Interviewer: One helical glutamate stands out at this site, with a stretch of nanobody backbone hydrogen-bonded to it. It belongs to our target, a MoaD family protein from a Nitrososphaerales archaeon.

The target sequence is: MIKTQVRLLGDLREAMGKEKLEIELSSNLSLKELIEDKLLRYEKLEEHLIDPATKKIRTDIIILVNERSIESSIESEIVKDGDIITLAPVVAGG

The starting nanobody is: QVQLVESGGGLVQAEGSLRLSCLVSGDFSNVYAMGWYRQAPGKQREFVARIFRLGATTYADSVRGRFTISKDNSKKTLYLQMGSLQPEDTAVYYCRLMSDDEYWGQGTQVTVSS

How do they meet?

Designer: The structures and outcomes are all computed, with no experiment behind them. Numbering each chain sequentially, without an antibody scheme, that glutamate is Glu46. It bonds to the backbone of Arg53, Leu54, Gly55 and Ala56 in the binder's second recognition loop, CDR2. From the same loop, Arg50 pairs with target Glu36 and Asp37, and Phe52 rests on target Leu40. In CDR1, Tyr32 meets target Arg41.

Interviewer: Each variant mutates the binder and is compared with the baseline, the best design so far. What does p.Arg50Lys with p.Leu54Tyr do?

Designer: The pair is predicted to be deleterious. Arg50 normally forms salt bridges with target Glu36 and Asp37, while Leu54 lies against target Glu43, Glu46 and Glu47. The variant has no reliable pose, so its contacts are unknown. Lysine's shorter reach or tyrosine's bulk could be responsible.

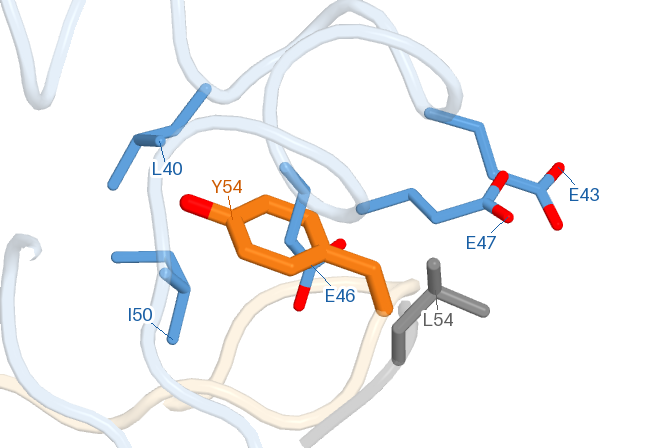
Binder p.Leu54Tyr overlaid on the earlier pose, with the old side chain gray, the new one orange, and target Leu40, Glu43, Glu46, Glu47 and Ile50 blue. These views use one predicted model apiece and draw its polar contacts as dashes; some don't hold up in repeat predictions, and the text doesn't count them.

Interviewer: What about p.Arg53Ile, p.Thr58Asp and p.Tyr59Trp, all in CDR2?

Designer: The modelled interaction gets weaker, and the placement is uncertain. Thr58 sits against target Glu36, where aspartate might be repelled, and isoleucine removes a positive charge near target Glu46. Tyr59 has no stable contact to lose.

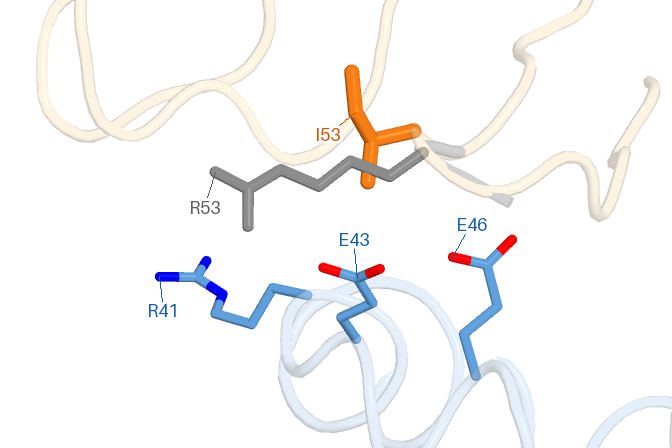
Binder p.Arg53Ile on the earlier pose, with target Arg41, Glu43 and Glu46.

Interviewer: And p.Phe52Arg alone?

Designer: It is expected to be a weaker binder. Phenylalanine offers target Leu40 a nonpolar face. Arginine cannot be placed with confidence, but a flexible, charged side chain is plausibly a poor partner for leucine, even with acids nearby.

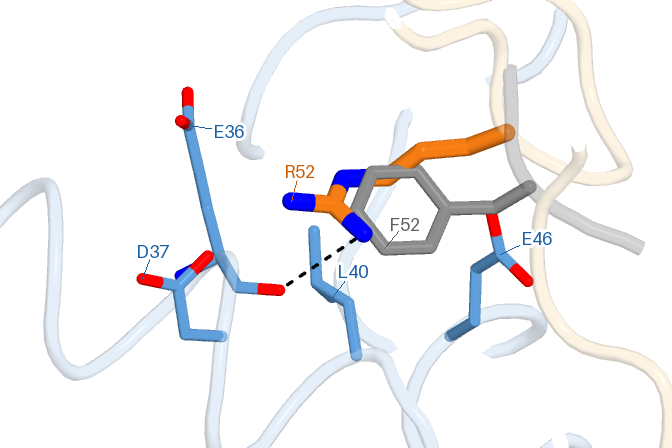
Binder p.Phe52Arg with target Glu36, Asp37, Leu40 and Glu46.

Interviewer: How do p.Tyr32Gly, p.Thr57Val and p.Thr58Ile fare?

Designer: They are predicted to be deleterious, with no clear docking. Glycine removes the ring and hydroxyl with which Tyr32 can lean on target Arg41 and hydrogen-bond to it. The threonines also give way to nonpolar groups near target Lys55 and Glu36, so the cause is not isolated.

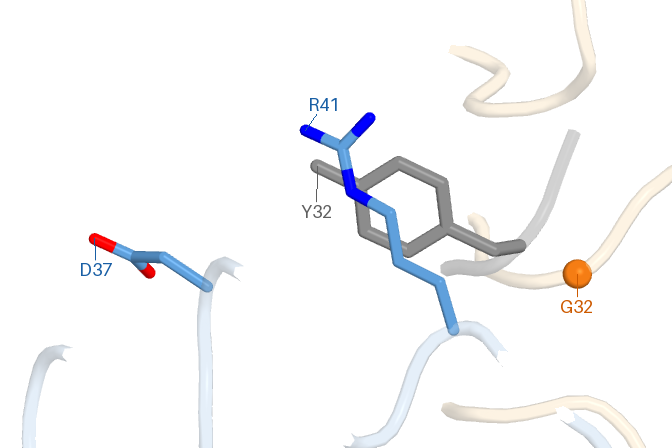
Binder p.Tyr32Gly with target Asp37 and Arg41.

Interviewer: What comes of p.Tyr32His, p.Phe52Tyr and p.Ala56Thr?

Designer: The set is predicted to be neutral, so the baseline stays. His32 still touches target Arg41 but loses the hydrogen bond. Tyr52 keeps target Leu40, adds packing against Arg41 and Glu46, and bonds to the backbone of Glu36. Thr56 gains a side-chain hydrogen bond to target Glu46 but leaves Ile50. The gains and losses may cancel.

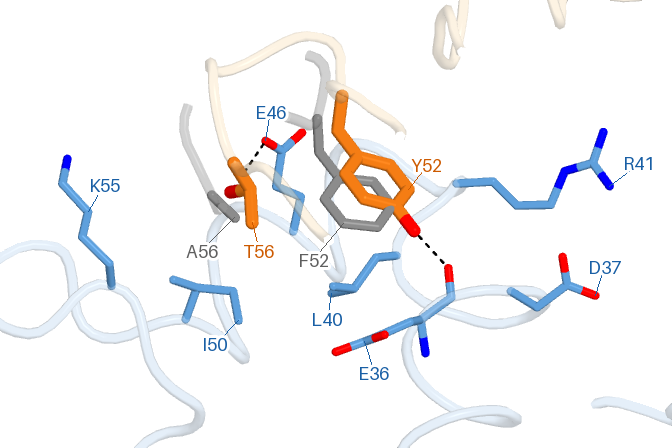
Binder p.Phe52Tyr and p.Ala56Thr with target Glu36, Leu40, Arg41, Glu46 and Ile50.

Interviewer: What does p.Tyr32Gln do by itself?

Designer: The modelled interaction weakens, and no dependable pose emerges. Glutamine can form hydrogen bonds but has no ring to lay against target Arg41. Together with the histidine variant, this suggests that a flat ring matters here.

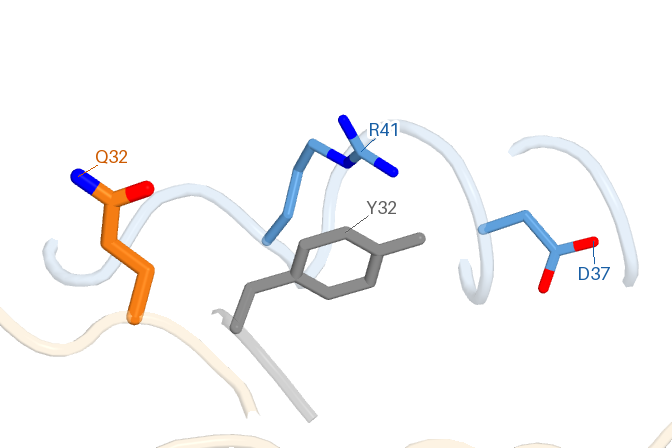
Binder p.Tyr32Gln beside target Asp37 and Arg41.

Interviewer: And p.Thr57Glu?

Designer: It is predicted to be beneficial and becomes the baseline. Both threonine and glutamate only graze target Lys55, so the contacts don't explain the gain. Attraction between opposite charges, which can act without close packing, is one possibility.

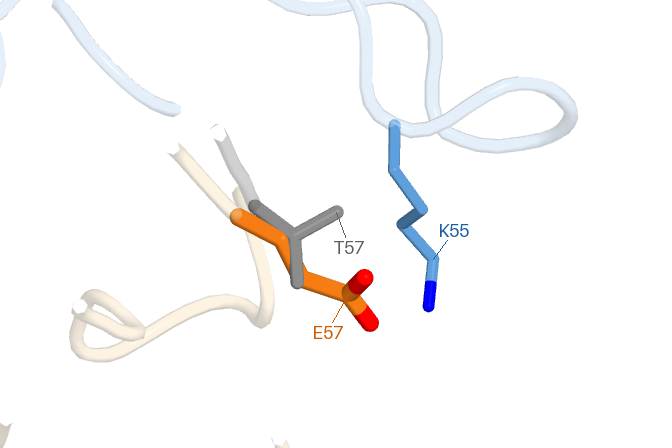
Binder p.Thr57Glu with target Lys55.

Interviewer: With Glu57 in place, what about p.Arg53Ala and p.Thr58Tyr?

Designer: This is expected to be a much weaker binder, and its position is unresolved. In the baseline, Arg53 lies against target Glu43 and bonds through its backbone to Glu46. Alanine gives up length and charge beside those acids, while tyrosine may be too large where Thr58 meets target Glu36.

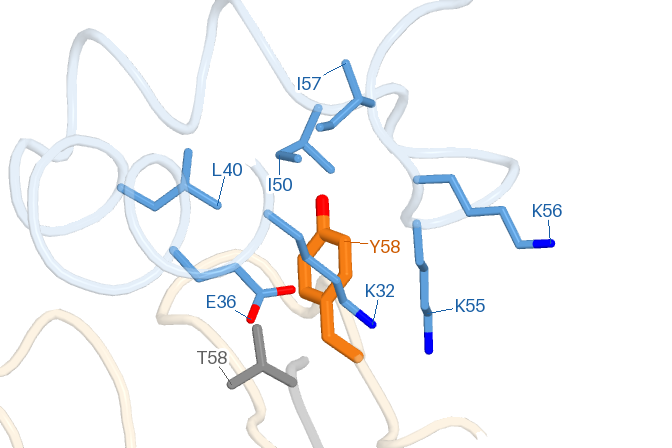
Binder p.Thr58Tyr with target Lys32, Glu36, Leu40 and Ile50.

Interviewer: How about p.Tyr32Asp, p.Leu54Trp and p.Thr58Asn?

Designer: The modelled interaction gets far weaker, without a trustworthy pose. Aspartate complements the charge of target Arg41 but sacrifices the ring. Tryptophan may crowd the target glutamates that Leu54 covers, and asparagine may disturb the contact with target Glu36.

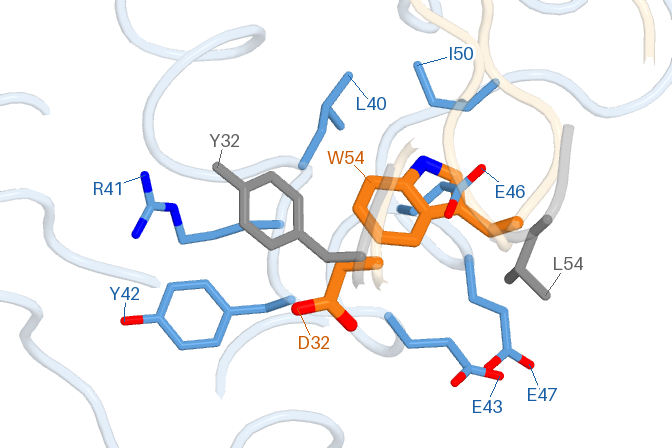
Binder p.Leu54Trp and p.Tyr32Asp on the earlier pose, with target Arg41, Glu43, Glu46 and Glu47.

Interviewer: What happens with p.Ser29Pro, p.Leu54Arg and p.Thr58Ser?

Designer: The modelled interaction is about unchanged, and they are not kept. Arg54 preserves leucine's contacts and adds a salt bridge to target Glu43. Ser58 trades packing on target Glu36 for a hydrogen bond, while position 29 in CDR1 makes no lasting contact either way. Elsewhere, binder Phe52 meets Glu36, Arg53 bonds to the backbone of target Arg41, and Glu57 settles against target Lys55. Why these additions bring no gain is unclear.

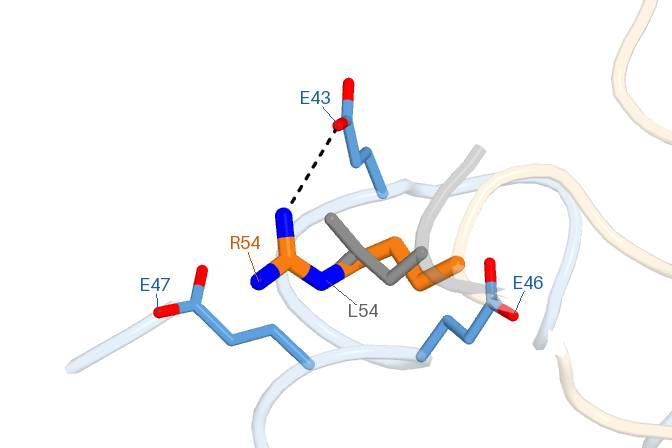
Binder p.Leu54Arg with target Glu43, Glu46 and Glu47.

Interviewer: And p.Arg50Pro, p.Leu54Gln and p.Gly55Asp?

Designer: They are predicted to be strongly deleterious, leaving the docking uncertain. Proline cannot keep Arg50's salt bridge to target Asp37 and may distort the backbone. Aspartate brings negative charge where Gly55 bonds to target Glu46, and glutamine may pack less well than Leu54. Any of these could contribute.

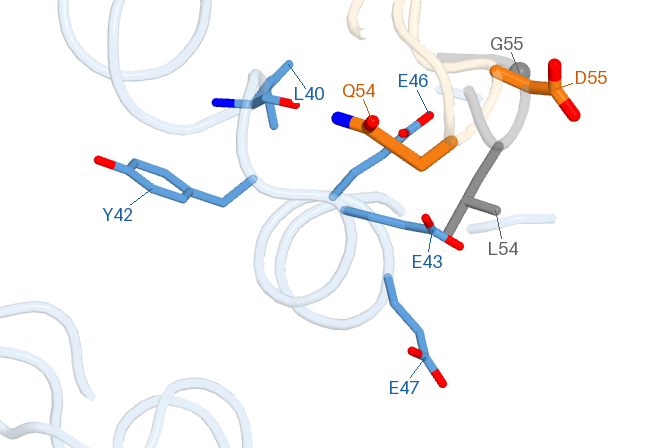
Binder p.Leu54Gln and p.Gly55Asp on the earlier pose, with target Glu43, Glu46 and Glu47.

Interviewer: What of p.Tyr32Phe, p.Phe52Met and p.Leu54Ala?

Designer: The variant is expected to be a far weaker binder, with no settled arrangement. Each mutation removes something: the hydroxyl by target Arg41, the ring on target Leu40, and most of the side chain along target Glu43, Glu46 and Glu47. Modest losses may add up.

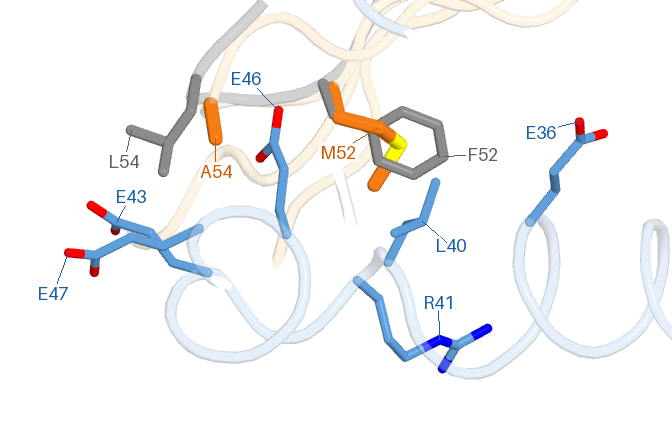
Binder p.Leu54Ala and p.Phe52Met on the earlier pose, with target Leu40, Glu43, Glu46 and Glu47.

Interviewer: How do p.Tyr32Glu, p.Arg50Lys and p.Arg53Lys turn out?

Designer: The modelled interaction gets weaker, and the new contacts cannot be read reliably. The ring against target Arg41 is gone again. The lysines preserve charge near target Asp37 and Glu43, but lack arginine's broad, flat hydrogen-bonding group, which may also matter.

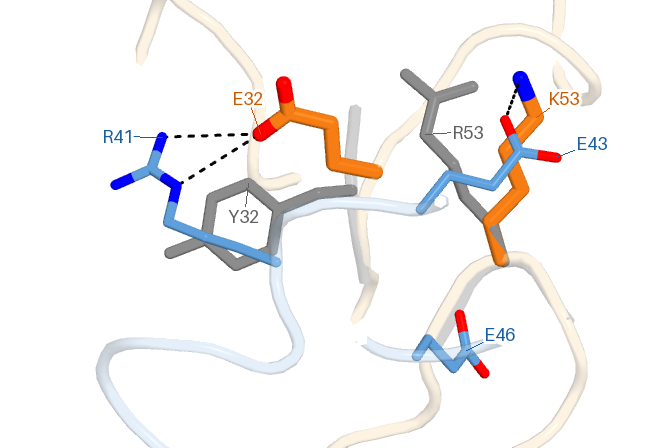
Binder p.Arg53Lys and p.Tyr32Glu with target Arg41, Glu43 and Glu46.

Interviewer: What about p.Gly55Asn with p.Ala56Leu?

Designer: They are predicted to be deleterious. Both original residues offer their backbone to target Glu46, and Ala56 also touches target Ile50. Without a credible pose, I can only suggest that losing glycine's flexibility strains the turn, or that leucine fits poorly.

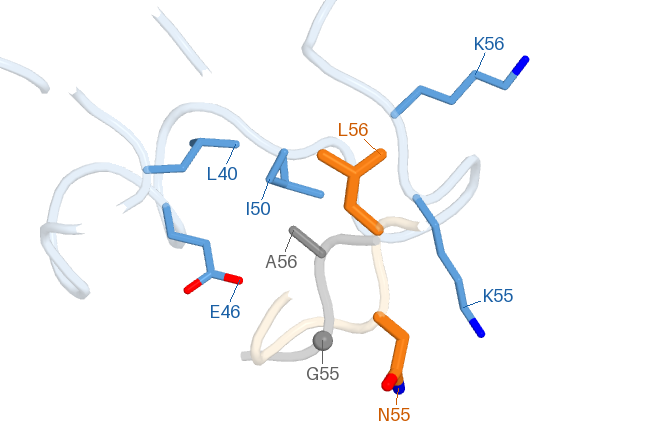
Binder p.Ala56Leu and p.Gly55Asn with target Leu40, Glu46, Ile50 and Lys55.

Interviewer: And p.Phe52Lys, p.Gly55Arg and p.Ala56Tyr?

Designer: The modelled interaction becomes much weaker, with no convincing placement. Lysine replaces the ring on target Leu40 with a charged chain, while the small residues beside target Glu46 both become large. Their separate effects cannot be told apart here.

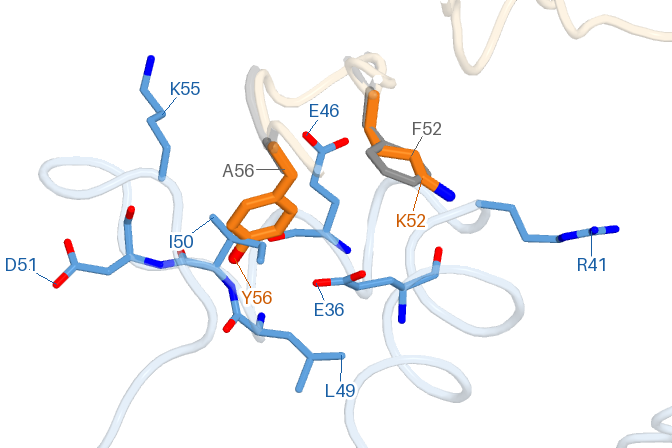
Binder p.Ala56Tyr and p.Phe52Lys on the earlier pose, with target Glu36, Arg41, Glu46 and Ile50.

Interviewer: What does p.Phe52Trp do alone?

Designer: It is predicted to be strongly deleterious, and the pose is doubtful. Tryptophan keeps an aromatic surface for target Leu40, but its larger ring system may not fit with the rest of this loop as it stands.

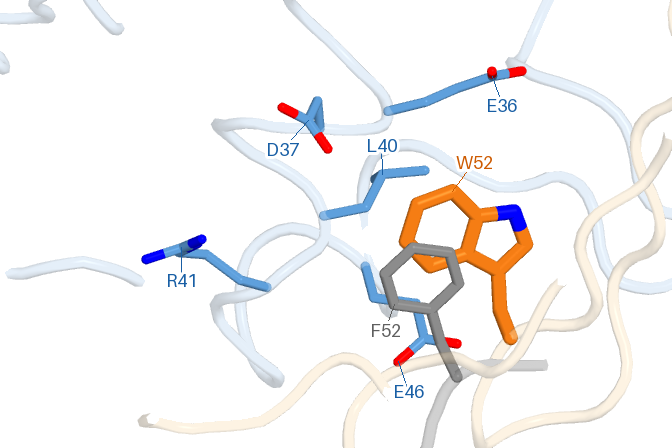
Binder p.Phe52Trp with target Glu36, Asp37, Leu40, Arg41 and Glu46.

Interviewer: And p.Phe52Leu?

Designer: That is also expected to be a much weaker binder, with no well-defined pose. Leucine is nonpolar, but branched and smaller than phenylalanine. Hydrophobicity alone seems insufficient against target Leu40.

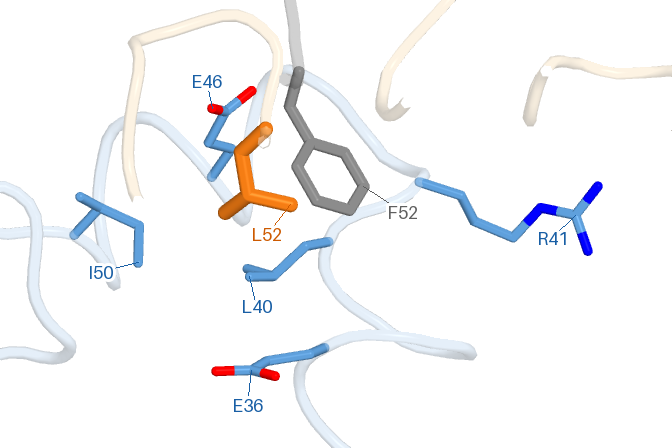
Binder p.Phe52Leu with target Glu36, Leu40, Arg41, Glu46 and Ile50.

Interviewer: How about p.Phe52Trp, p.Ala56Tyr and p.Tyr59Trp?

Designer: The modelled interaction gets far stronger, and all three enter the baseline. Trp52 covers target Glu36 as well as Leu40. Tyr56 leaves target Glu46, hydrogen-bonds to Glu36 and spreads across the target's Glu36, Leu40, Ile50, Lys56 and Ile57. Its ring suits those nonpolar surfaces, and its hydroxyl suits the acid. Position 59 still has no stable contact.

Around them, binder Arg53 gains a salt bridge to target Glu46 while Gly55 loses its backbone bond there. Binder Leu54 and Thr58 lose their packing on target Glu43 and Glu36, respectively. Since Trp52 alone is predicted to be strongly deleterious, the mutations seem to depend on each other, perhaps by reseating the loop. No single one can take the credit.

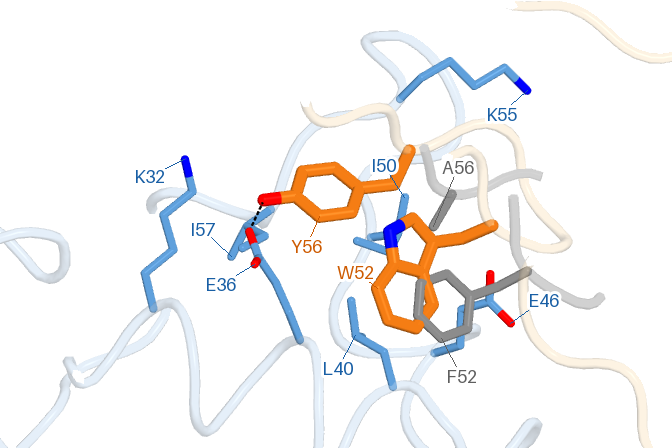
Binder p.Ala56Tyr and p.Phe52Trp with target Glu36, Leu40, Glu46, Ile50 and Ile57.

Interviewer: What do p.Thr58Ser and p.Ser99Lys do on that baseline?

Designer: They are predicted to be beneficial, and both are kept. Thr58 now only brushes target Glu36, whereas Ser58 hydrogen-bonds to it. Position 99 in CDR3 has no persistent contact before or after, though lysine might favor an acidic site from a distance. The same serine bond appears in an earlier neutral variant, so it may not be the whole explanation.

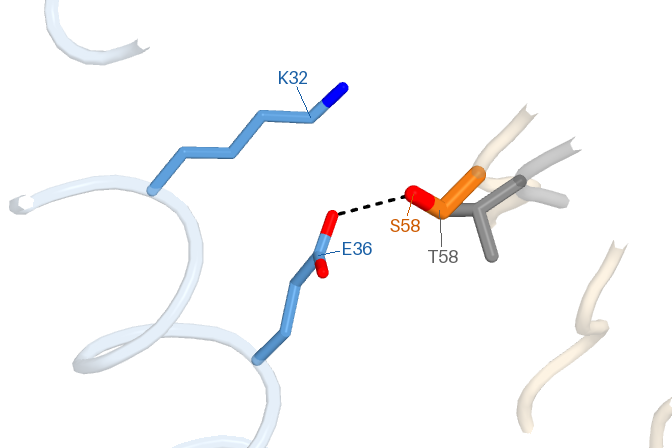
Binder p.Thr58Ser with target Lys32 and Glu36.

Interviewer: Which design comes out best overall?

Designer: The one carrying p.Phe52Trp, p.Ala56Tyr, p.Thr57Glu, p.Thr58Ser, p.Tyr59Trp and p.Ser99Lys. It is expected to be a far stronger binder than the starting nanobody, although confidence in its modelled interface is moderate.

Its sequence is: QVQLVESGGGLVQAEGSLRLSCLVSGDFSNVYAMGWYRQAPGKQREFVARIWRLGYESWADSVRGRFTISKDNSKKTLYLQMGSLQPEDTAVYYCRLMKDDEYWGQGTQVTVSS

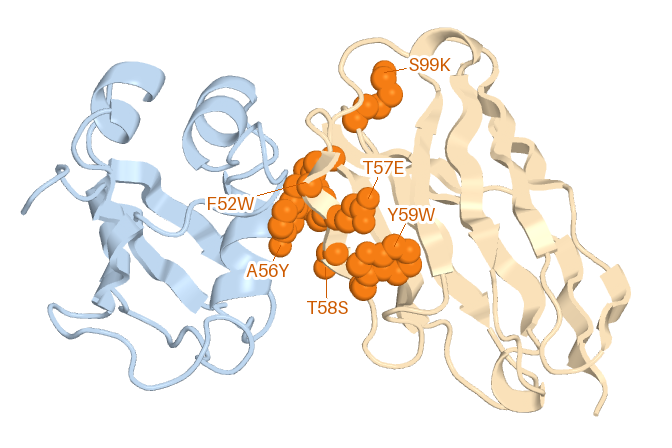
The whole final complex, with the target pale blue, the binder pale orange and side chains that differ from the start as orange spheres.

Interviewer: So what does this target want from a binder?

Designer: The predictions favor a CDR2 with an aromatic center and polar partners for the surrounding acids. Binder Trp52 and Tyr56, introduced together with Trp59, cover target Leu40 and Ile50, while the hydroxyls of Tyr56 and Ser58 meet target Glu36. Binder Arg50 and Arg53 pair with target Asp37 and Glu46, and the backbone of Arg53 and Leu54 also holds Glu46. Glutamate is favored over threonine at binder position 57, and a ring at 32 suits target Arg41.

They disfavor non-aromatic residues at binder position 52, tryptophan there on its own, and losing the ring at 32. Less certainly, because those mutations come in groups, they argue against replacing binder Arg50, Arg53 or Gly55, and against anything at 58 larger than serine or threonine. Above all, they favor choosing neighboring CDR2 side chains as a set.